The target is a DUF982 domain-containing protein from Mesorhizobium.

Target sequence: MTLARCRKVARPTGAHHGPSNLHPSSARLPPTHWFSPPVPVSGEQTGMTHMVNTVEAASEHLLQWTKRGPKWNQAVRACMAALADQATPQEVRRCFRLAAMEEGKLVGAAEKA

Starting minibinder sequence: SGRERFARRAERALRRYRAQRPRAPLSDEDAEIGDLLLSTFDAILESPGEDARYERFFRIIERFLEWLLARRRRRA

The two are predicted to dock like this:
Amino acid sequence: MTLARCRKVARPTGAHHGPSNLHPSSARLPPTHWFSPPVPVSGEQTGMTHMVNTVEAASEHLLQWTKRGPKWNQAVRACMAALADQATPQEVRRCFRLAAMEEGKLVGAAEKA
Amino acid sequence: SGRERFARRAERALRRYRAQRPRAPLSDEDAEIGDLLLSTFDAILESPGEDARYERFFRIIERFLEWLLARRRRRA
């Protein structure tokens, strides 16, 4: 399975509130593909910041970006795997954050570094 | 009806991708993305419900498939 490396189980946060507090019933609603904390990215307008917290939103941002380097490819693969339930939303967050840095859209990435 | 419309659009892009795949080879990285898009489409199509999130999923799949199709035309 080529996706095994993208499949990291990272839920150090408590399950009493947050994305996993929802009932795992799949009969009516699809699984929520959200992650926390959100990734702050620059929008199209100067000074606008989007707080990206879903696989879907991350995918839509990736489609707008132009450099499309190795981190972009990694993030696209993670997004597609997560929509197919083969990767976790937290894995998407990690890959998306790196892709945002590569595109120069990550807000606050070098703020203190 | 919105879900069905976007599913049909994604399916058309998927059919074009499958038809061109044997004639226009992709890099290993791009082919891996294509395989994920195919399995993602199938997984979402099997999901029950009428949630607006499914329309968004199908739109995302369509746009990435169109991106893969465009890379074949831009070969250098």

All structures and binding effects here are computed estimates that would take experiments to confirm.

## Variant 1: D51T and R53H

The binder's loop edits D51T and R53H leave computed binding about level, so the starting design remains the current lead. Position 51 has no lasting contact with the target as either residue. R53 only grazes target L29, P30 and T32, while H53 rests against target P31 in a shifted pose, apparently an even trade.

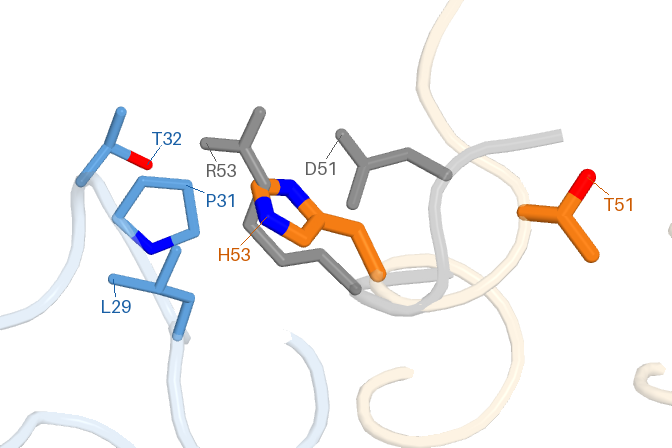
R53H and D51T with target L29, P31 and T32, the old binder laid onto the new pose, with old side chains in gray, new ones in orange and target residues in blue. Only one of the repeated predictions is pictured each time, with dashes for its possible hydrogen bonds; the text counts only contacts that most of the models share.

## Variant 2: I44V

I44V, in the binder's helix 2, makes no appreciable difference to predicted binding and is not kept. I44 brushes target L83, and the shorter valine loses that touch, which seems to contribute little here.

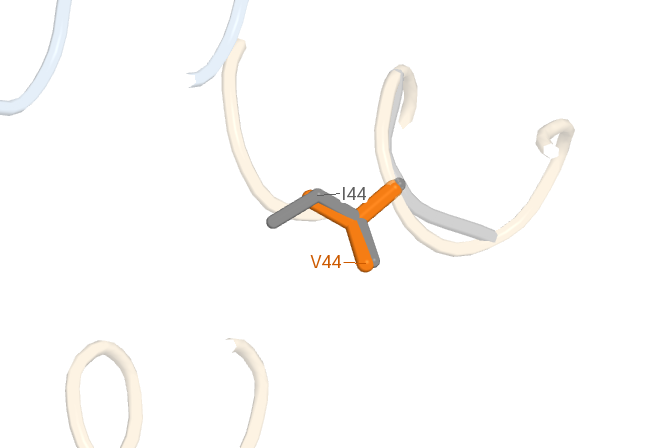
I44V, with the old binder laid onto the new pose and no target residue close enough to draw.

## Variant 3: T40A

With T40A in helix 2, computed binding goes up, and this variant becomes the current lead. T40 hydrogen-bonds to the backbone of target M80. Alanine gives up that bond and sits against target L83 as the pose shifts. A small nonpolar side chain may fit this hydrophobic patch better than a hydroxyl does, and alanine also favors a helix more than threonine.

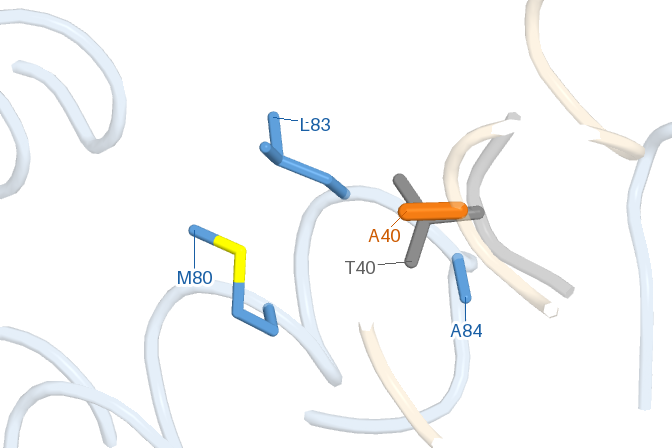
T40A with target M80, L83 and A84.

## Variant 4: S47N and R53V

The loop edits S47N and R53V bring a predicted loss and are dropped. S47 has no stable contact, and N47 only skims target R28 and L29. Valine at 53 loses the arginine's light contacts with target L29, P30, T32 and E56. A short, branched side chain may lack the reach needed there, but the effects of the two edits cannot be separated.

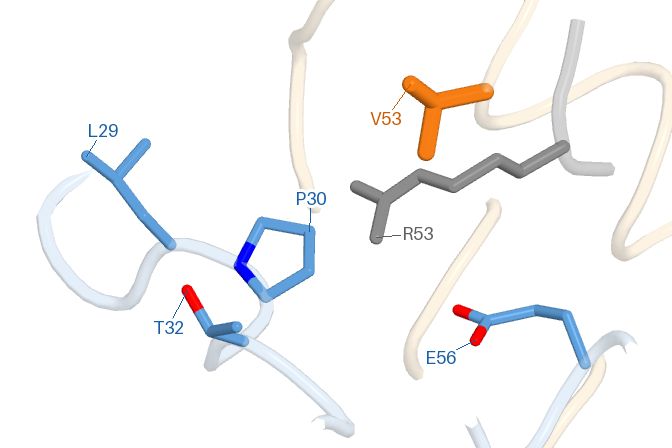
R53V with target L29, P30, T32 and E56.

## Variant 5: L36A and S39A

L36A and S39A, both in helix 2, give a large predicted gain and join T40A in the current lead. L36 lies against target R77 and A81, whereas A36 meets target R77 and M80. Position 39 stays marginal: serine grazes target A84 and Q86, and alanine only A84.

Earlier in the helix, binder E29 gains a backbone hydrogen bond to target N73, and binder I33 now packs against target W72 and N73. Smaller side chains plausibly let the whole helix settle closer, though neither edit is tested alone.

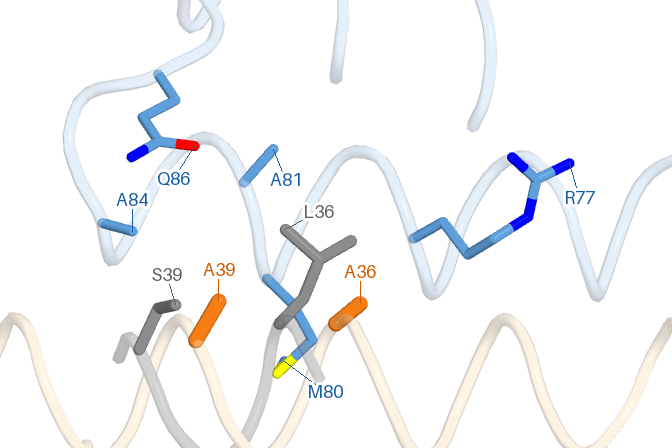
L36A and S39A with target R77, M80, A81, A84 and Q86.

## Variant 6: E32K, L37F and I44F

Computed binding goes down sharply with the helix 2 edits E32K, L37F and I44F, so the current lead stands. E32 forms a salt bridge with target R77, while lysine, which shares the arginine's charge, finds no steady partner. F37 keeps the leucine's contact with target M80 and adds L83. Position 44 goes from brushing target L83 to lying against target P30.

The pose shifts, bringing binder E29, D30 and I33 onto target R77, with D30 forming a salt bridge. The contacts with target W72 and N73 gained in variant 5 disappear. Both the charge reversal and the added bulk could be unseating the helix.

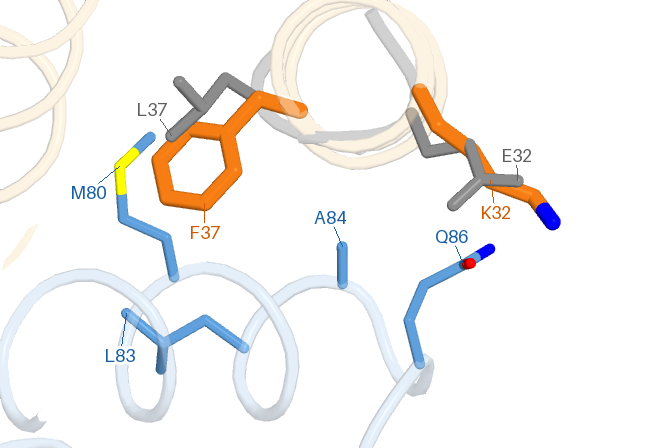
L37F and E32K with target M80, L83, A84 and Q86, the old binder laid onto the new pose.

## Variant 7: E29L, R53V and F64R

Combining E29L, R53V and F64R produces a large predicted loss, and none is carried forward. In the current lead, E29 makes its backbone hydrogen bond to target N73, and R53 bonds to the backbone of target P30 and leans on T32. F64, in helix 3, nestles among target L63, W72, V76 and M80.

The variant cannot be placed reliably on the target, so its contacts are unknown. Putting a charge into the hydrophobic site around binder position 64 is a likely cause, although the other edits may contribute.

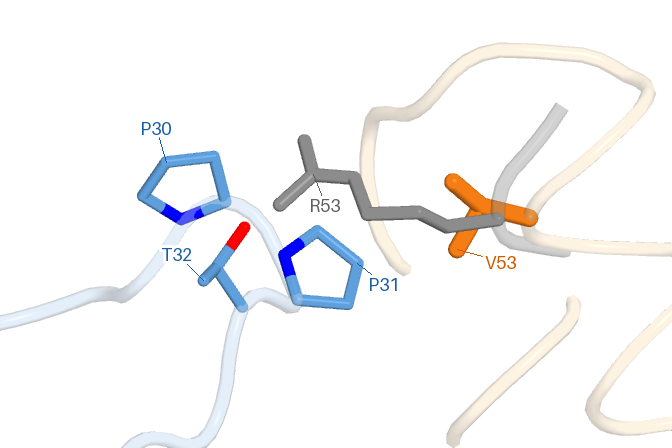
R53V with target P30, P31 and T32, the variant laid onto the earlier design's pose.

## Variant 8: E29I

E29I alone lowers computed binding and is set aside. The backbone hydrogen bond to target N73 survives, and isoleucine even adds packing against that residue, so the contacts do not explain the loss.

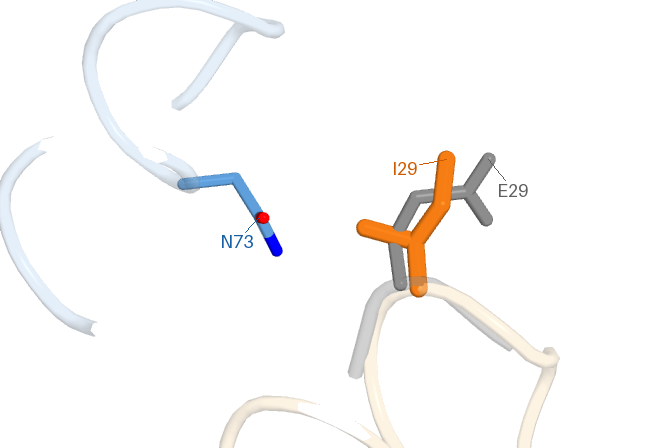
E29I with target N73.

## Variant 9: A36G, I44L and I60Q

A36G, I44L and I60Q together send computed binding far down, leaving the current lead in place. Before the edits, A36 touches target R77 and M80, I44 grazes target L83, and I60 in helix 3 lies across target E56, S59 and E60. No dependable pose emerges afterward. Glycine may cost both packing and helix stability, and glutamine may be a poor substitute for the nonpolar isoleucine, but neither idea is tested separately.

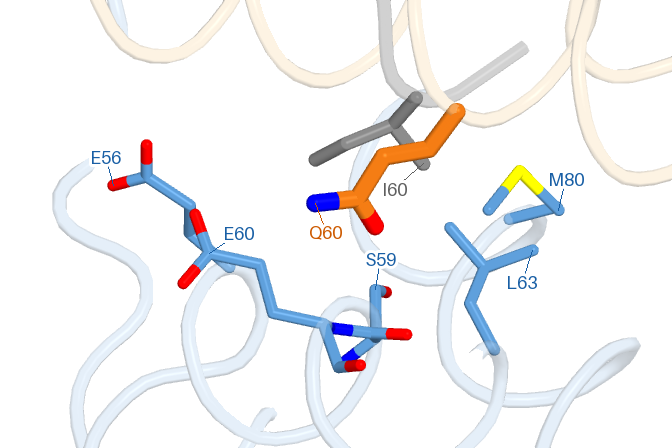
I60Q with target E56, S59, E60, L63 and M80.

## Variant 10: E29A, A39D and A40P

The helix 2 edits E29A, A39D and A40P give a large predicted loss and are discarded. Position 29 loses its bond to target N73, and position 39 its faint touch on target A84. A40, which in the current lead rests on target M80, becomes a proline that scarcely reaches target L83.

In the shifted pose, binder E32 loses its salt bridge to target R77, and binder I33 leaves target W72 and N73 and picks up M80. New contacts from binder D30 to target R77 and from binder R56 to target E60 do not appear to compensate. Proline, which lacks the backbone NH that a helix relies on, is a natural suspect.

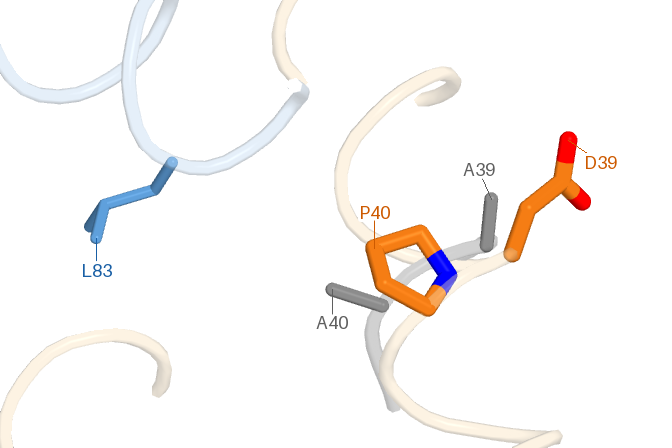
A40P and A39D with target L83, the old binder laid onto the new pose.

## Variant 11: F6L and F64V

With F6L and F64V, computed binding drops steeply, and the current lead is unchanged. Position 6, in helix 1, has no steady target contact either way. V64 keeps only target V76, losing the ring's contacts with L63, W72 and M80.

Nearby packing rearranges: binder I33 trades target W72 for R77, binder A36 loses target R77, and binder I60 gains target L63. An underfilled hydrophobic site probably matters, though F6L could also affect the binder's fold.

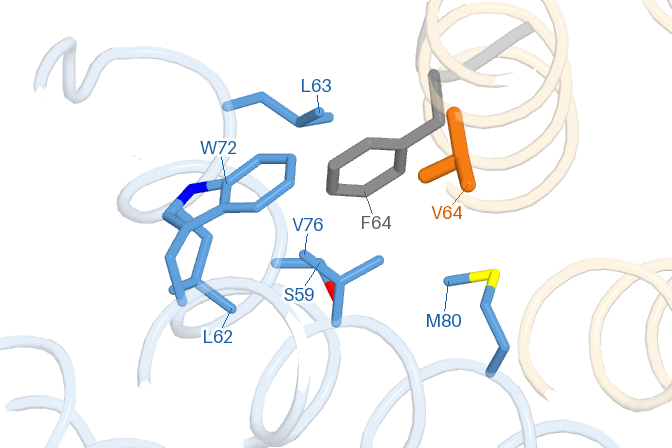
F64V with target S59, L62, L63, W72, V76 and M80.

## Variant 12: P25L, Y54H and F57I

P25L, Y54H and F57I are predicted to be roughly neutral together and are not adopted. Positions 25 and 54 hold no lasting target contact before or after. In helix 3, I57 retains the phenylalanine's packing against target E56 and L83 but loses H33. Binder R53 moves its hydrogen bond from the backbone of target P30 to target H33, and binder R56 gains packing on target E60. The ring at 57 seems dispensable in this setting.

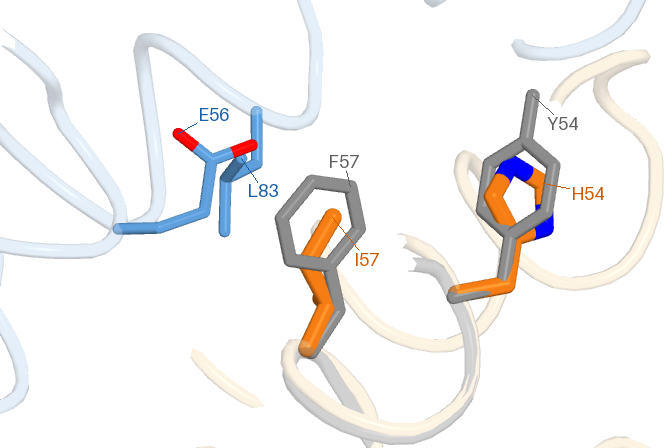
F57I and Y54H with target E56 and L83, the old binder laid onto the new pose.

## Variant 13: R53N, F57I and W67Y

R53N, F57I and W67Y yield a predicted gain, and all three enter the current lead. N53 only skims target P30 and E56, giving up the arginine's hydrogen bond to P30 and packing on T32. I57 keeps target L83 but loses H33 and E56. Y67 lies against target R68 and W72, as the tryptophan does. Binder I44 also takes over from binder A43 against target A84.

These contacts offer no clear reason for the gain. F57I appears in the neutral variant 12 too, and no single edit can be credited.

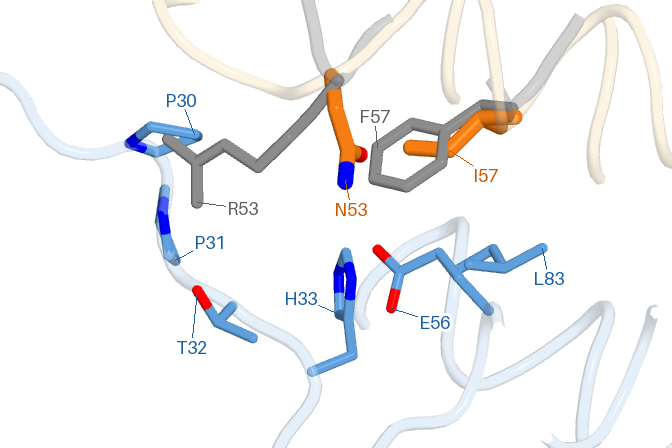
F57I and R53N with target P30, P31, T32, H33, E56 and L83.

## Variant 14: F64V

On its own, F64V is a predicted loss, so the current lead keeps phenylalanine. Valine still reaches target L63 and M80 but no longer W72 or V76. With the edit isolated, the result supports the idea that this site needs a large hydrophobic side chain to span it.

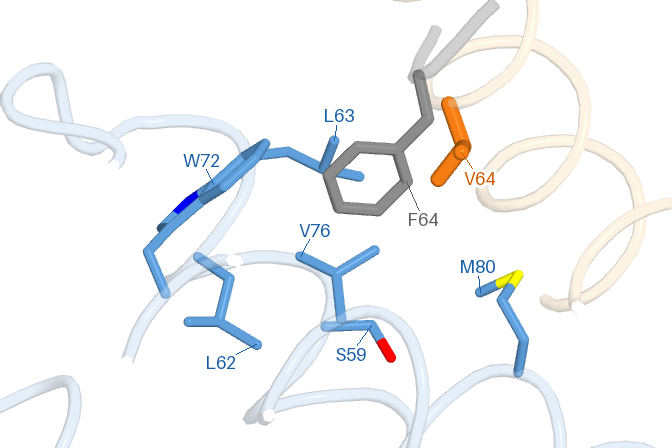
F64V with target S59, L62, L63, W72, V76 and M80.

## Variant 15: E32D and F64V

Pairing E32D with F64V takes computed binding down, and neither is kept. Aspartate preserves the charge but, being shorter, replaces the salt bridge to target R77 with a glancing touch. V64 again loses target W72 and V76, and binder A36 loses target M80. Since F64V is unfavorable alone, the share due to E32D is unclear.

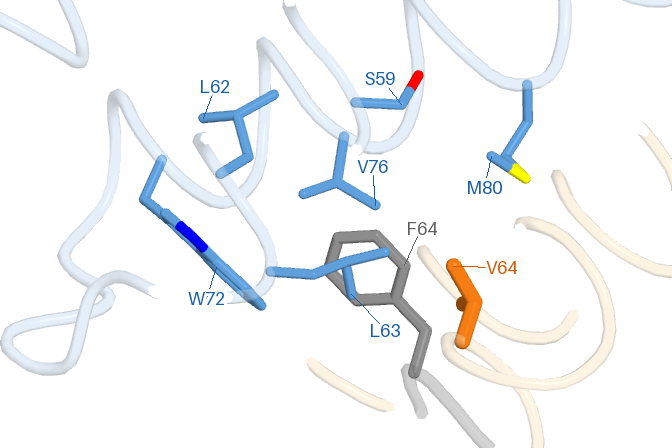
F64V in the paired variant, with target S59, L62, L63, W72, V76 and M80.

## Variant 16: A24G, E32D and I61V

A24G, E32D and I61V amount to a predicted loss against the current lead, which stays. Loop position 24 has no stable target contact in either form, and V61 loses the isoleucine's slight touch on target M80. D32 once more fails to bridge to target R77. That suggests side-chain length matters at 32, although the accompanying edits may play a part.

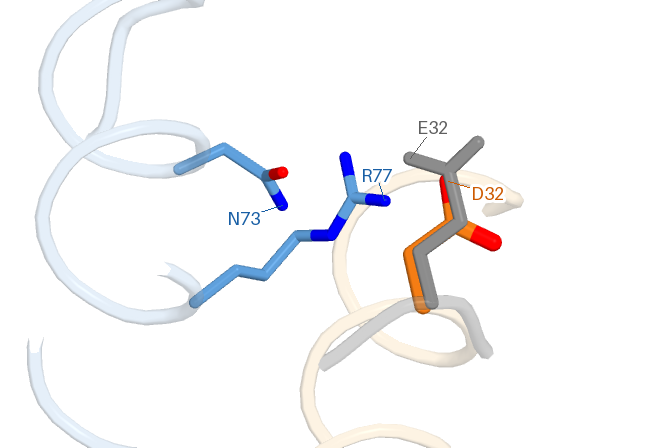
E32D with target N73 and R77.

## Variant 17: Y17F

Computed binding goes down with Y17F in helix 1, and tyrosine is retained. Neither residue has a steady contact with the target, so the interface gives no explanation. The hydroxyl may matter within the binder itself.

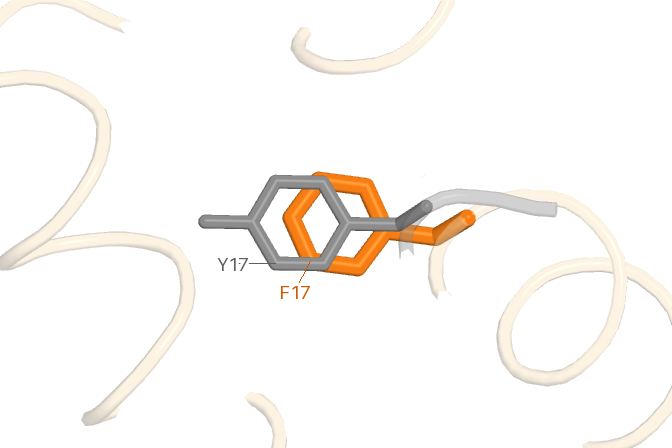
Y17F, with no target residue close enough to draw.

## The best design

Variant 13 is the best overall, carrying L36A, S39A, T40A, R53N, F57I and W67Y. It shows a large predicted gain over the start, and its interface is modelled with confidence.

Final sequence: SGRERFARRAERALRRYRAQRPRAPLSDEDAEIGDALLAAFDAILESPGEDANYERIFRIIERFLEYLLARRRRRA

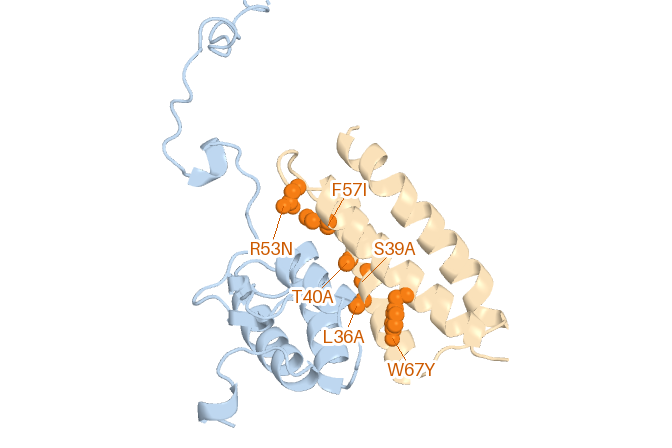
The final complex, with the target in pale blue, the binder in pale orange and the side chains that differ from the start as orange spheres.

## What this target wants from a binder

Along the binder's helix 2, the predictions favor a low-profile nonpolar face, with alanine at 40 and the alanine pair at 36 and 39. Around these, binder I33 meets target W72, N73 and V76, binder L37 meets target M80, and binder I44 meets target L83 and A84. Glutamate is favored at binder position 32, where it reaches target R77, and at 29, which makes a backbone hydrogen bond to target N73.

On helix 3, they favor a large hydrophobic ring at 64, covering target L63, W72, V76 and M80. Binder I60 lies across target E56, S59 and E60, binder R56 forms a salt bridge with target E60, and binder R63 rests on target L63. Isoleucine suffices at binder position 57 against target L83, as does tyrosine at 67 against target R68 and W72.

The predictions disfavor valine at binder position 64, isoleucine at 29 and phenylalanine at 17, each tested alone. With less certainty, because the edits come in combination, they also argue against a charge at 64, a shorter or positive side chain at 32, valine at 53, glutamine at 60, and glycine, proline or bulky aromatics on the contact face of helix 2.